Client: The site on bacterial 50S ribosomal protein L30 mixes acidic, basic and hydrophobic side chains across helices, strands and loops. How can an antibody cover the greasy parts without burying charges that have no partner?

The target sequence is: MLRIKLVKSPIGQNPKNRATTQALGLRKISQVIEKEDTPSVRGMVHAIHHMLQVWDGETLIHDGTKVRKKATRKGRKPSEKRGADK

The starting antibody Fv is: VH: QVQLLESGAVLARPGTSVKISCKASGFNFTDSYFHWVKQRPGQGLEWIGGNDRRKGKIMYDPKFQGRVTITADTSTSTVFMELSSLRSEDTAVYYCARYVIWLLYYWGQGTLVTVSS VL: DIQMTQSPSSLSASVGDRVTITCKASQDIGLDLSWYQQKPEKAPKSLIYYADLLLDGVPSRFSGSGSGTDYTLTISSLQPEDFATYYCLQDFNPPWTFGGGTKVEIK

Computed backbone of the complex, before any changes:
């Protein structure tokens, strides 16, 4: 059994992420649920991993509060007008 | 702190058996899934078997099944792997590793088993 | 059984190079793929789980991608400490299988 805790509000998330949160049975920040480690549960956890903490037993294996935002790609797009980087 | 401590190096003769141990500390042993991984000198990683959480039982790679037995002693928080009918190609480092949902997250230091005549 | 074909088996690169390593599965493995780094005489170290999630403490120059059968590990700017052997592992279905490894060496 995985223990899954919601650590970020579904309010302000896009509709897909809210639906996934609901499909896992999570409604409120700090709510903890237990789920079997199935392919469908893994997929849902991956989709909203930034909103979750996940334990296997007493071991914290994923901490969504430490997930860094991917959008910054080290500052800016390197494509057209920026200096070349190797 | 999580630690997996394996037993010391073994020198063995062909046809004998070896049993290596992996002592776990720093987590709840009964909620844990352990696997064994072989690495021959200069070669890649090879999964031997382990306690698969989804199958609910110990699974083995078929090429080792019949020669490998994985057991556990909850009272000592120790996982064992016994390999029988040793051959020269069994000369390798044997790692224990703890599986956590998506990956083999914690690794022991490895146990060198040398099989020589 | 699921075959994992990892390529290249070795490569030579310079510090600062972009390095790309691929693993191809013989069937869809549903993102059940992890990446490991191993240095000589050391146990493997976990880098990436569930195809593209970076473990805490792993430098952001490492990234994973892919789905279905095709998966990639990228090091955006190779550093001296990144010279090692890298392995993928599928854990979709037993027997679990590693890729054959990619040795990244100094050019």
């Amino acid at each position: 059994m995985l223990r899954i805790k919601l650590v970020k509000s579904p309010i302000g998330q896009n509709p897909k992420n809210r639906a996934t949160t609901q499909a896992l049975g999570l409604r409120k920040i700090s709510q903890v649920i237990e789920k079997e480690d199935t392919p469908s549960v893994r997929g849902m956890v991956h989709a909203i991993h930034h909103m979750l903490q996940v334990w296997d037993g007493e071991t914290l294996i994923h901490d969504g509060t430490k997930v860094r935002k991917k959008a910054t790609r080290k500052g800016r797009k390197p494509s057209e007008k920026r200096g070349a980087d190797k | 702190q999580v630690q997996l401590l394996e037993s010391g190096a073994v020198l063995a003769r062909p046809g004998t058996s070896v049993k290596i141990s992996c002592k776990a500390s720093g987590f709840n042993f009964t909620d844990s899934y352990f696997h064994w991984v072989k690495q021959r000198p200069g070669q890649g990683l090879e999964w031997i078997g382990g306690n698969d959480r989804r199958k609910g039982k110990i699974m083995y790679d078929p090429k080792f099944q019949g020669r490998v037995t994985i057991t556990a002693d909850t009272s000592t928080s120790t996982v064992f792997m016994e390999l029988s009918s040793l051959r020269s190609e069994d000369t390798a480092v044997y790692y224990c590793a703890r599986y956590v949902i998506w990956l083999l997250y914690y690794w022991g230091q490895g146990t060198l088993v040398t099989v020589s005549s | 059984d699921i075959q994992m074909t990892q390529s290249p088996s070795s490569l030579s690169a310079s510090v600062g190079d972009r390095v790309t390593i691929t693993c191809k599965a013989s069937q869809d493995i549903g993102l059940d793929l992890s990446w490991y780094q191993q240095k000589p005489e050391k146990a493997p170290k976990s880098l990436i789980y569930y195809a593209d999630l970076l473990l805490d403490g792993v430098p952001s120059r490492f990234s994973g991608s892919g789905s279905g059968t095709d998966y990639t590990l990228t090091i955006s700017s190779l550093q001296p400490e990144d010279f090692a052997t890298y392995y993928c592992l599928q854990d979709f279905n037993p027997p679990w299988t590693f890729g054959g490894g990619t040795k990244v060496e100094i050019k």

Consultant: We can examine that trial by trial, comparing each variant with the template, meaning the best design so far. All structures and binding effects here are predicted, and none is measured. HC and LC mark the heavy and light chains, and numbering runs sequentially along each chain.

Client: What does HC R53→L do in CDR-H2?

Consultant: It is computed to be unfavorable. The arginine rests against target D37 and forms a salt bridge with it, which leucine cannot do. That may explain the loss, although the variant has no reliable pose to inspect.

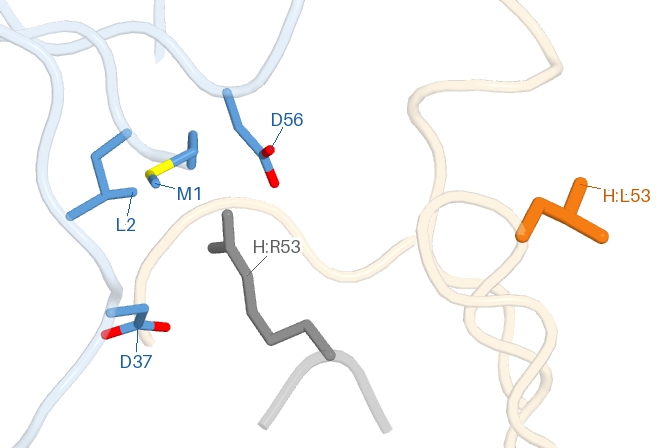
HC R53→L is overlaid on the template's pose near target L2 and D37, with the old side chain gray, the new one orange and target residues blue. Dashes in these pictures mark polar contacts in a single prediction; the text counts only contacts that most of the models share.

Client: And LC D32→G, in CDR-L1?

Consultant: Computed binding goes down. LC D32 and LC D91 both pair with target R42, a basic residue on a helix. Glycine removes one acid and adds backbone flexibility, and either could hurt. The variant's placement is uncertain.

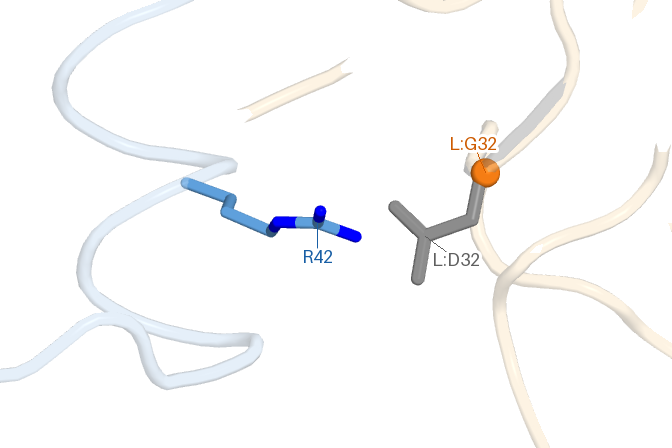
LC D32→G is overlaid on the template's pose beside target R42.

Client: What about HC D31→E + LC D32→F + LC D91→R?

Consultant: That is a large predicted loss, with no dependable pose. HC D31, in CDR-H1, has no stable contact to lose. The LC mutations remove both salt bridges to target R42 and put a positive charge in CDR-L3, where it would probably repel that arginine. The three effects cannot be separated.

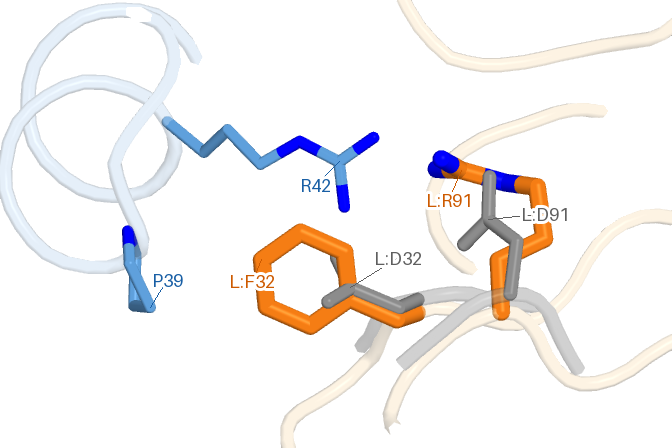
LC D32→F and LC D91→R are overlaid on the template's pose near target P39 and R42.

Client: How does HC I101→F + LC Y50→N + LC N93→T fare?

Consultant: It is predicted to bind better and becomes the template. The pose shifts. In CDR-H3, HC I101 lies against target L2 and D37 and makes a backbone hydrogen bond to R42, whereas the phenylalanine covers the hydrophobic strand residues L2 and V54. In CDR-L2, LC position 50 trades contact with target H46 for packing and a hydrogen bond with R42. LC position 93 makes no lasting contact either way.

Target D37 also gains a salt bridge from HC R54, plus a hydrogen bond and packing from HC W102. This trial alone cannot credit any one mutation.

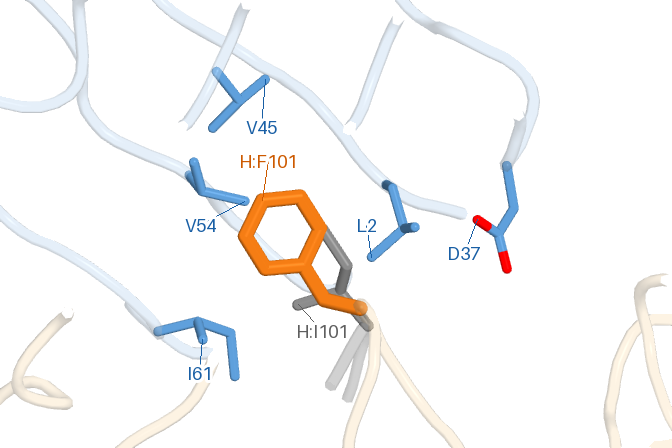
HC I101→F is shown with target L2, D37, V45, V54 and I61.

Client: What happens with HC W102→F + LC D32→S + LC N50→Y?

Consultant: The combination is expected to reduce affinity. HC W102 spans target D37, V41, R42 and V45 and hydrogen-bonds to D37. Phenylalanine, smaller and lacking the ring NH, keeps only the packing on D37 and R42. LC S32 offers target R42 a hydrogen bond in place of a salt bridge. LC Y50 gives up its position's hydrogen bond to R42, but reaches target H46 and the G43 backbone. Reduced coverage and weaker charge pairing are both plausible causes.

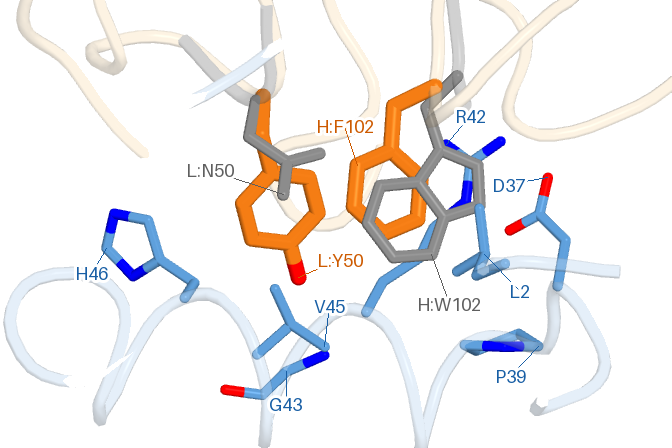
HC W102→F and LC N50→Y are shown with target residues including D37, R42, V45 and H46.

Client: What does LC D56→V do in CDR-L2?

Consultant: Computed binding is essentially unchanged, so the template stays. The aspartate touches target L60 and pairs with K66, but also sits near the like-charged D63. Valine loses both electrostatic interactions and lies along target L60, I61 and H62, keeping the backbone hydrogen bond to I61. These changes seem to cancel.

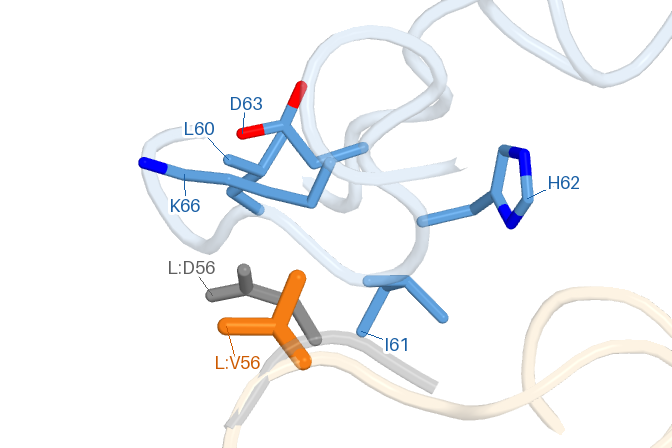
LC D56→V is shown with target L60, I61, H62, D63 and K66.

Client: And HC F101→I, restoring the original residue?

Consultant: The reversion is computed to be unfavorable. The pose moves, and isoleucine leaves target L2 and V54 for V45 and a backbone hydrogen bond to D37. HC W102 also loses target V41. This isolates phenylalanine as a contributor, probably because its broad ring covers the hydrophobic strand surface better.

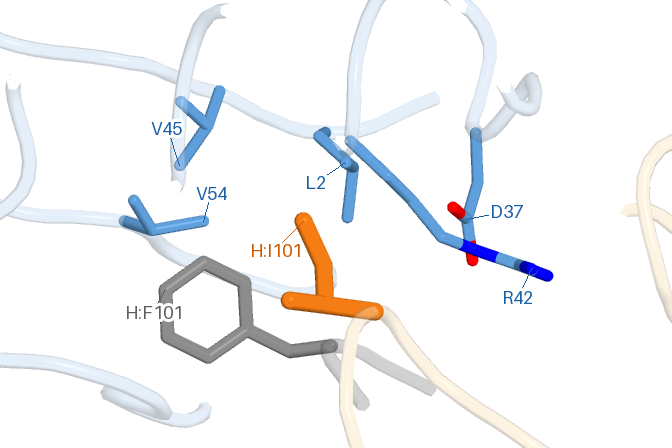
HC F101→I is shown with target L2, V45 and V54, with the template overlaid on the new pose.

Client: What about LC W96→L, in CDR-L3?

Consultant: It is predicted to bind worse. Neither residue makes steady contact with the target, yet HC R54 loses its bridge to target D37 and LC D52 its packing on target H46. The tryptophan may support the loops where the two chains meet, but direct contacts do not explain the result.

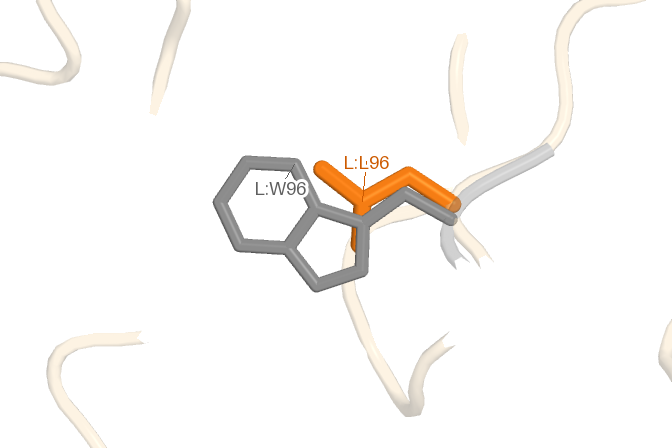
LC W96→L is shown, with no target residue close enough to draw.

Client: How about HC Y105→D + LC D32→S + LC L53→I?

Consultant: Computed binding goes down sharply, and no trustworthy pose emerges. In the template, HC Y105 of CDR-H3 leans on target I61, LC D32 pairs with target R42, and LC L53 of CDR-L2 rests on target H46 and H49. Putting a charge against I61, dropping a salt bridge and changing the leucine's branching could each contribute.

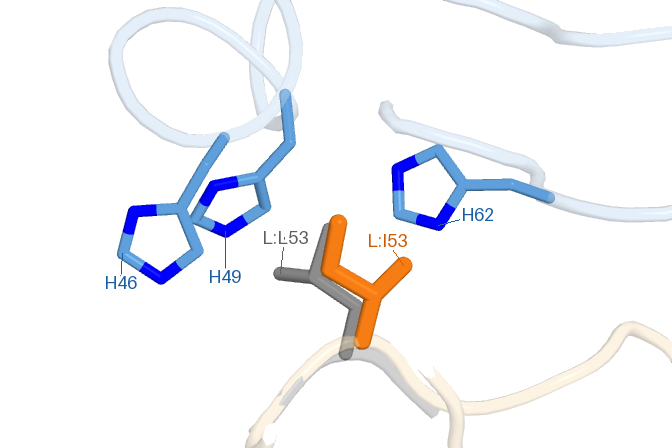
LC L53→I is overlaid on the template's pose near target H46, H49 and H62.

Client: What does LC Y49→S do, in the framework just before CDR-L2?

Consultant: It gives a large predicted gain and becomes the template. The tyrosine touches and hydrogen-bonds to target H62, while serine makes no persistent contact. However, HC F101 now reaches target I61 and H62, and the LC L54 backbone hydrogen-bonds to H62. The bulky tyrosine may have been obstructing a closer fit. HC R54 loses both its bridge to target D37 and its unfavorable closeness to R42, so that bridge looks dispensable.

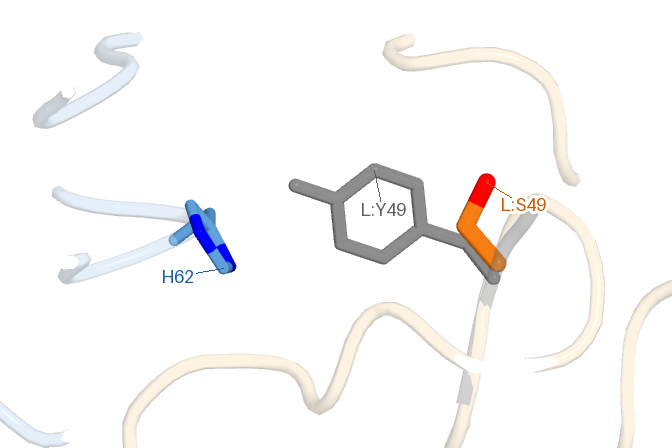
LC Y49→S is shown beside target H62.

Client: And LC N50→Y by itself?

Consultant: The prediction is about level, and asparagine stays. Tyrosine gives up the hydrogen bond to target R42 but packs against both R42 and H46. Elsewhere, HC D31 and HC R53 gain hydrogen bonds to the target backbone, while HC F101 loses target L2 and HC W102 loses V41. This suggests that the earlier loss involving this mutation owes more to HC W102→F or LC D32→S, though the template differs.

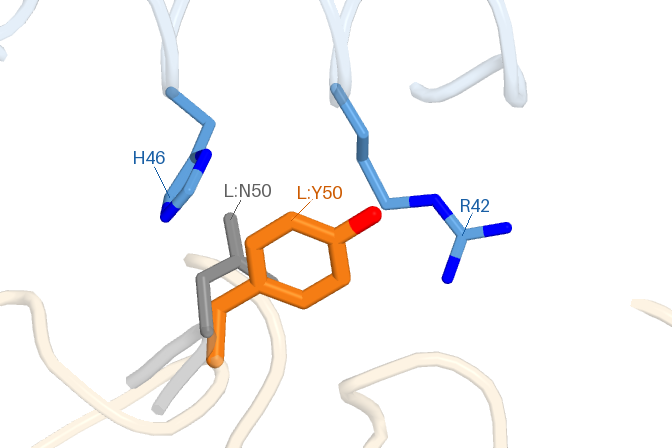
LC N50→Y is shown with target R42 and H46.

Client: What happens with LC D56→E?

Consultant: It is expected to enhance affinity and is carried forward. Both acids touch target L60 and I61, bond to the I61 backbone, pair with K66 and sit near D63. The new contacts are in CDR-H3, where the HC F101 backbone hydrogen-bonds to target D37 and HC W102 to the backbone of target T38. Glutamate's extra reach may let the antibody settle better while keeping its salt bridge.

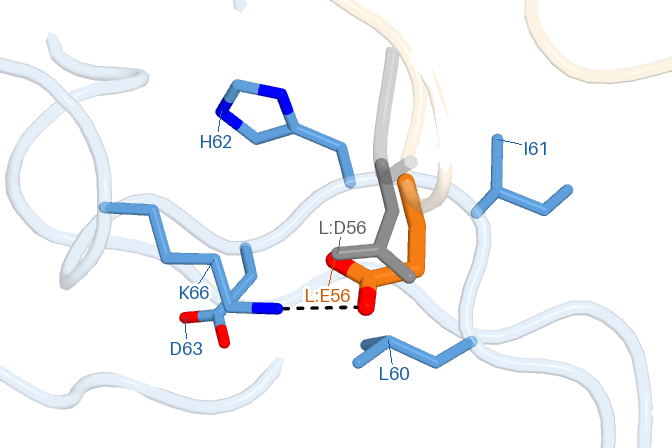
LC D56→E is shown with target L60, I61, H62, D63 and K66.

Client: What about HC N28→D, in CDR-H1?

Consultant: It is predicted to bind much worse, in a different pose. Neither side chain holds a contact with the target, so the contacts offer no explanation. An effect of the added charge on the loop or on docking is only a guess.

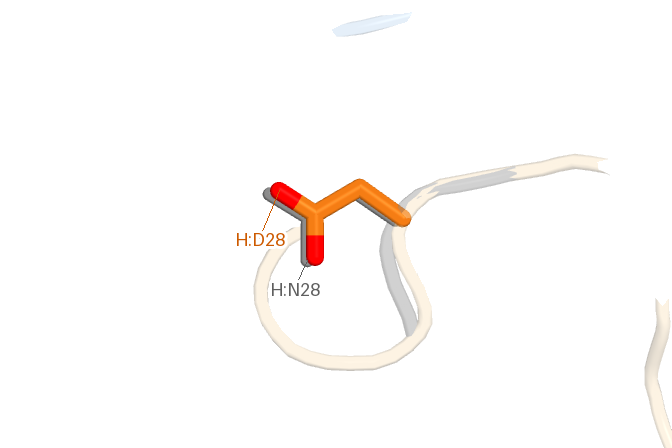
HC N28→D is shown with the template overlaid on the new pose and no target residue close enough to draw.

Client: And LC E56→R?

Consultant: The charge reversal is computed to be strongly unfavorable. Arginine keeps the contacts with target L60 and I61 but loses the K66 salt bridge. The pose shifts, and CDR-H3 loses hydrogen bonds to the target D37 and T38 loop, gaining just one back. Since valine is tolerated without that bridge in an earlier template, arginine's bulk or its positive charge near K66 probably adds to the damage.

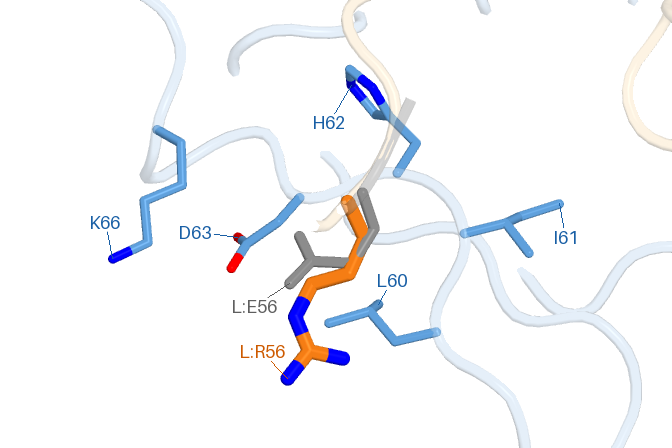
LC E56→R is shown with target L60, I61, H62, D63 and K66.

Client: How does HC F101→T fare?

Consultant: It brings a large predicted loss. Phenylalanine covers target L2, V54, I61 and H62, whereas threonine ends up against target R3 and W55 in a different pose. As with isoleucine, a smaller, branched side chain seems unable to replace the ring, and threonine's polarity may suit this patch even less.

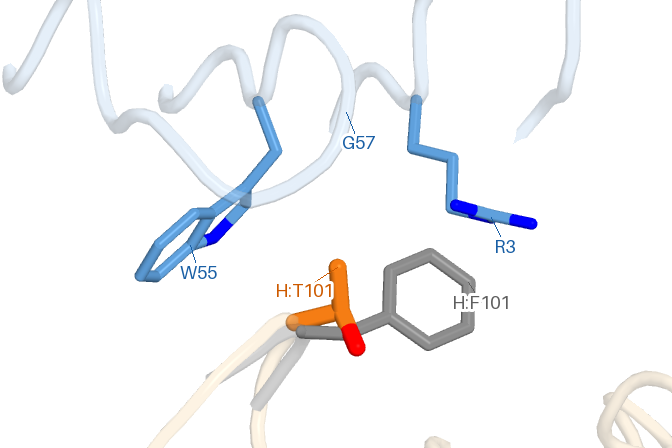
HC F101→T is shown with target R3, W55 and G57, with the template overlaid on the new pose.

Client: What does LC L54→N do in CDR-L2?

Consultant: Computed binding goes down. The backbone hydrogen bond to target H62 survives, but CDR-H3 again loses hydrogen bonds to the target D37 and T38 loop. HC V100 gains contact with target I61, and HC W102 forms a different bond to D37. Leucine may help hold CDR-L2 in shape, making the effect indirect.

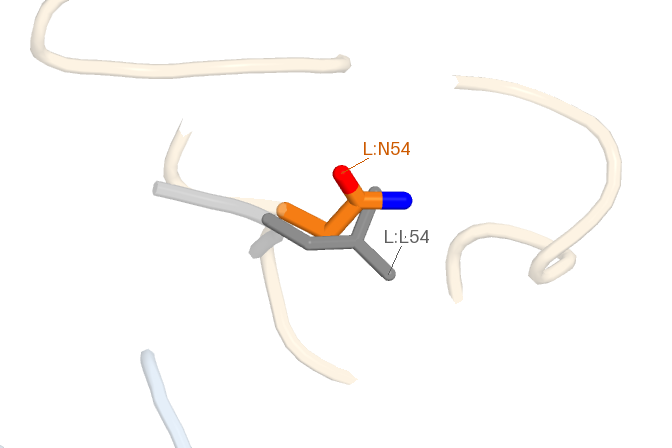
LC L54→N is shown, with no target residue close enough to draw.

Client: Which design comes out best overall?

Consultant: The one carrying HC I101→F + LC Y49→S + LC Y50→N + LC D56→E + LC N93→T. It is predicted to bind far better than the start, with a confidently modelled interface.

Its sequence is: VH: QVQLLESGAVLARPGTSVKISCKASGFNFTDSYFHWVKQRPGQGLEWIGGNDRRKGKIMYDPKFQGRVTITADTSTSTVFMELSSLRSEDTAVYYCARYVFWLLYYWGQGTLVTVSS VL: DIQMTQSPSSLSASVGDRVTITCKASQDIGLDLSWYQQKPEKAPKSLISNADLLLEGVPSRFSGSGSGTDYTLTISSLQPEDFATYYCLQDFTPPWTFGGGTKVEIK

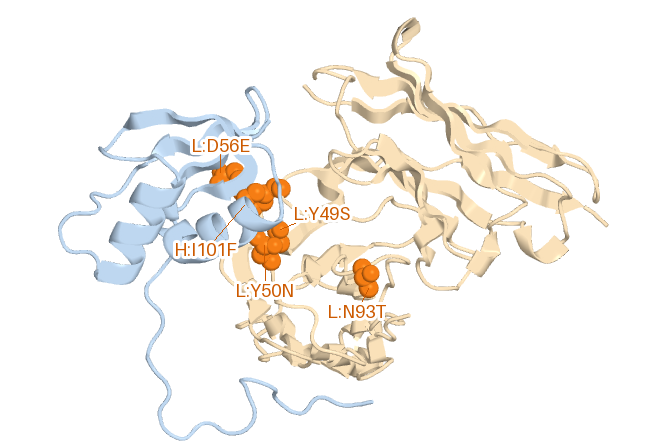
The whole final complex is shown with the target pale blue, the binder pale orange and side chains that differ from the start as orange spheres.

Client: So what does this target want from a binder?

Consultant: The predictions favor an aromatic CDR-H3, with phenylalanine at HC 101 over target L2, V54, I61 and H62. Beside it, HC W102 spans target V41, R42 and V45, though it is never varied alone. They also favor acids around target R42, with direct evidence for LC D32 and less for LC D91.

Near target H62, small serine at LC 49 is preferred to tyrosine, apparently making room for other contacts. Glutamate is the favored residue at LC 56, facing target K66, while LC 50 accepts asparagine or tyrosine.

The predictions argue against smaller, branched residues at HC 101, arginine at LC 56, leucine at HC 53 and stripping the acids from around target R42. They also favor keeping HC N28, LC L54 and LC W96, whose side chains seem to matter without directly gripping the target.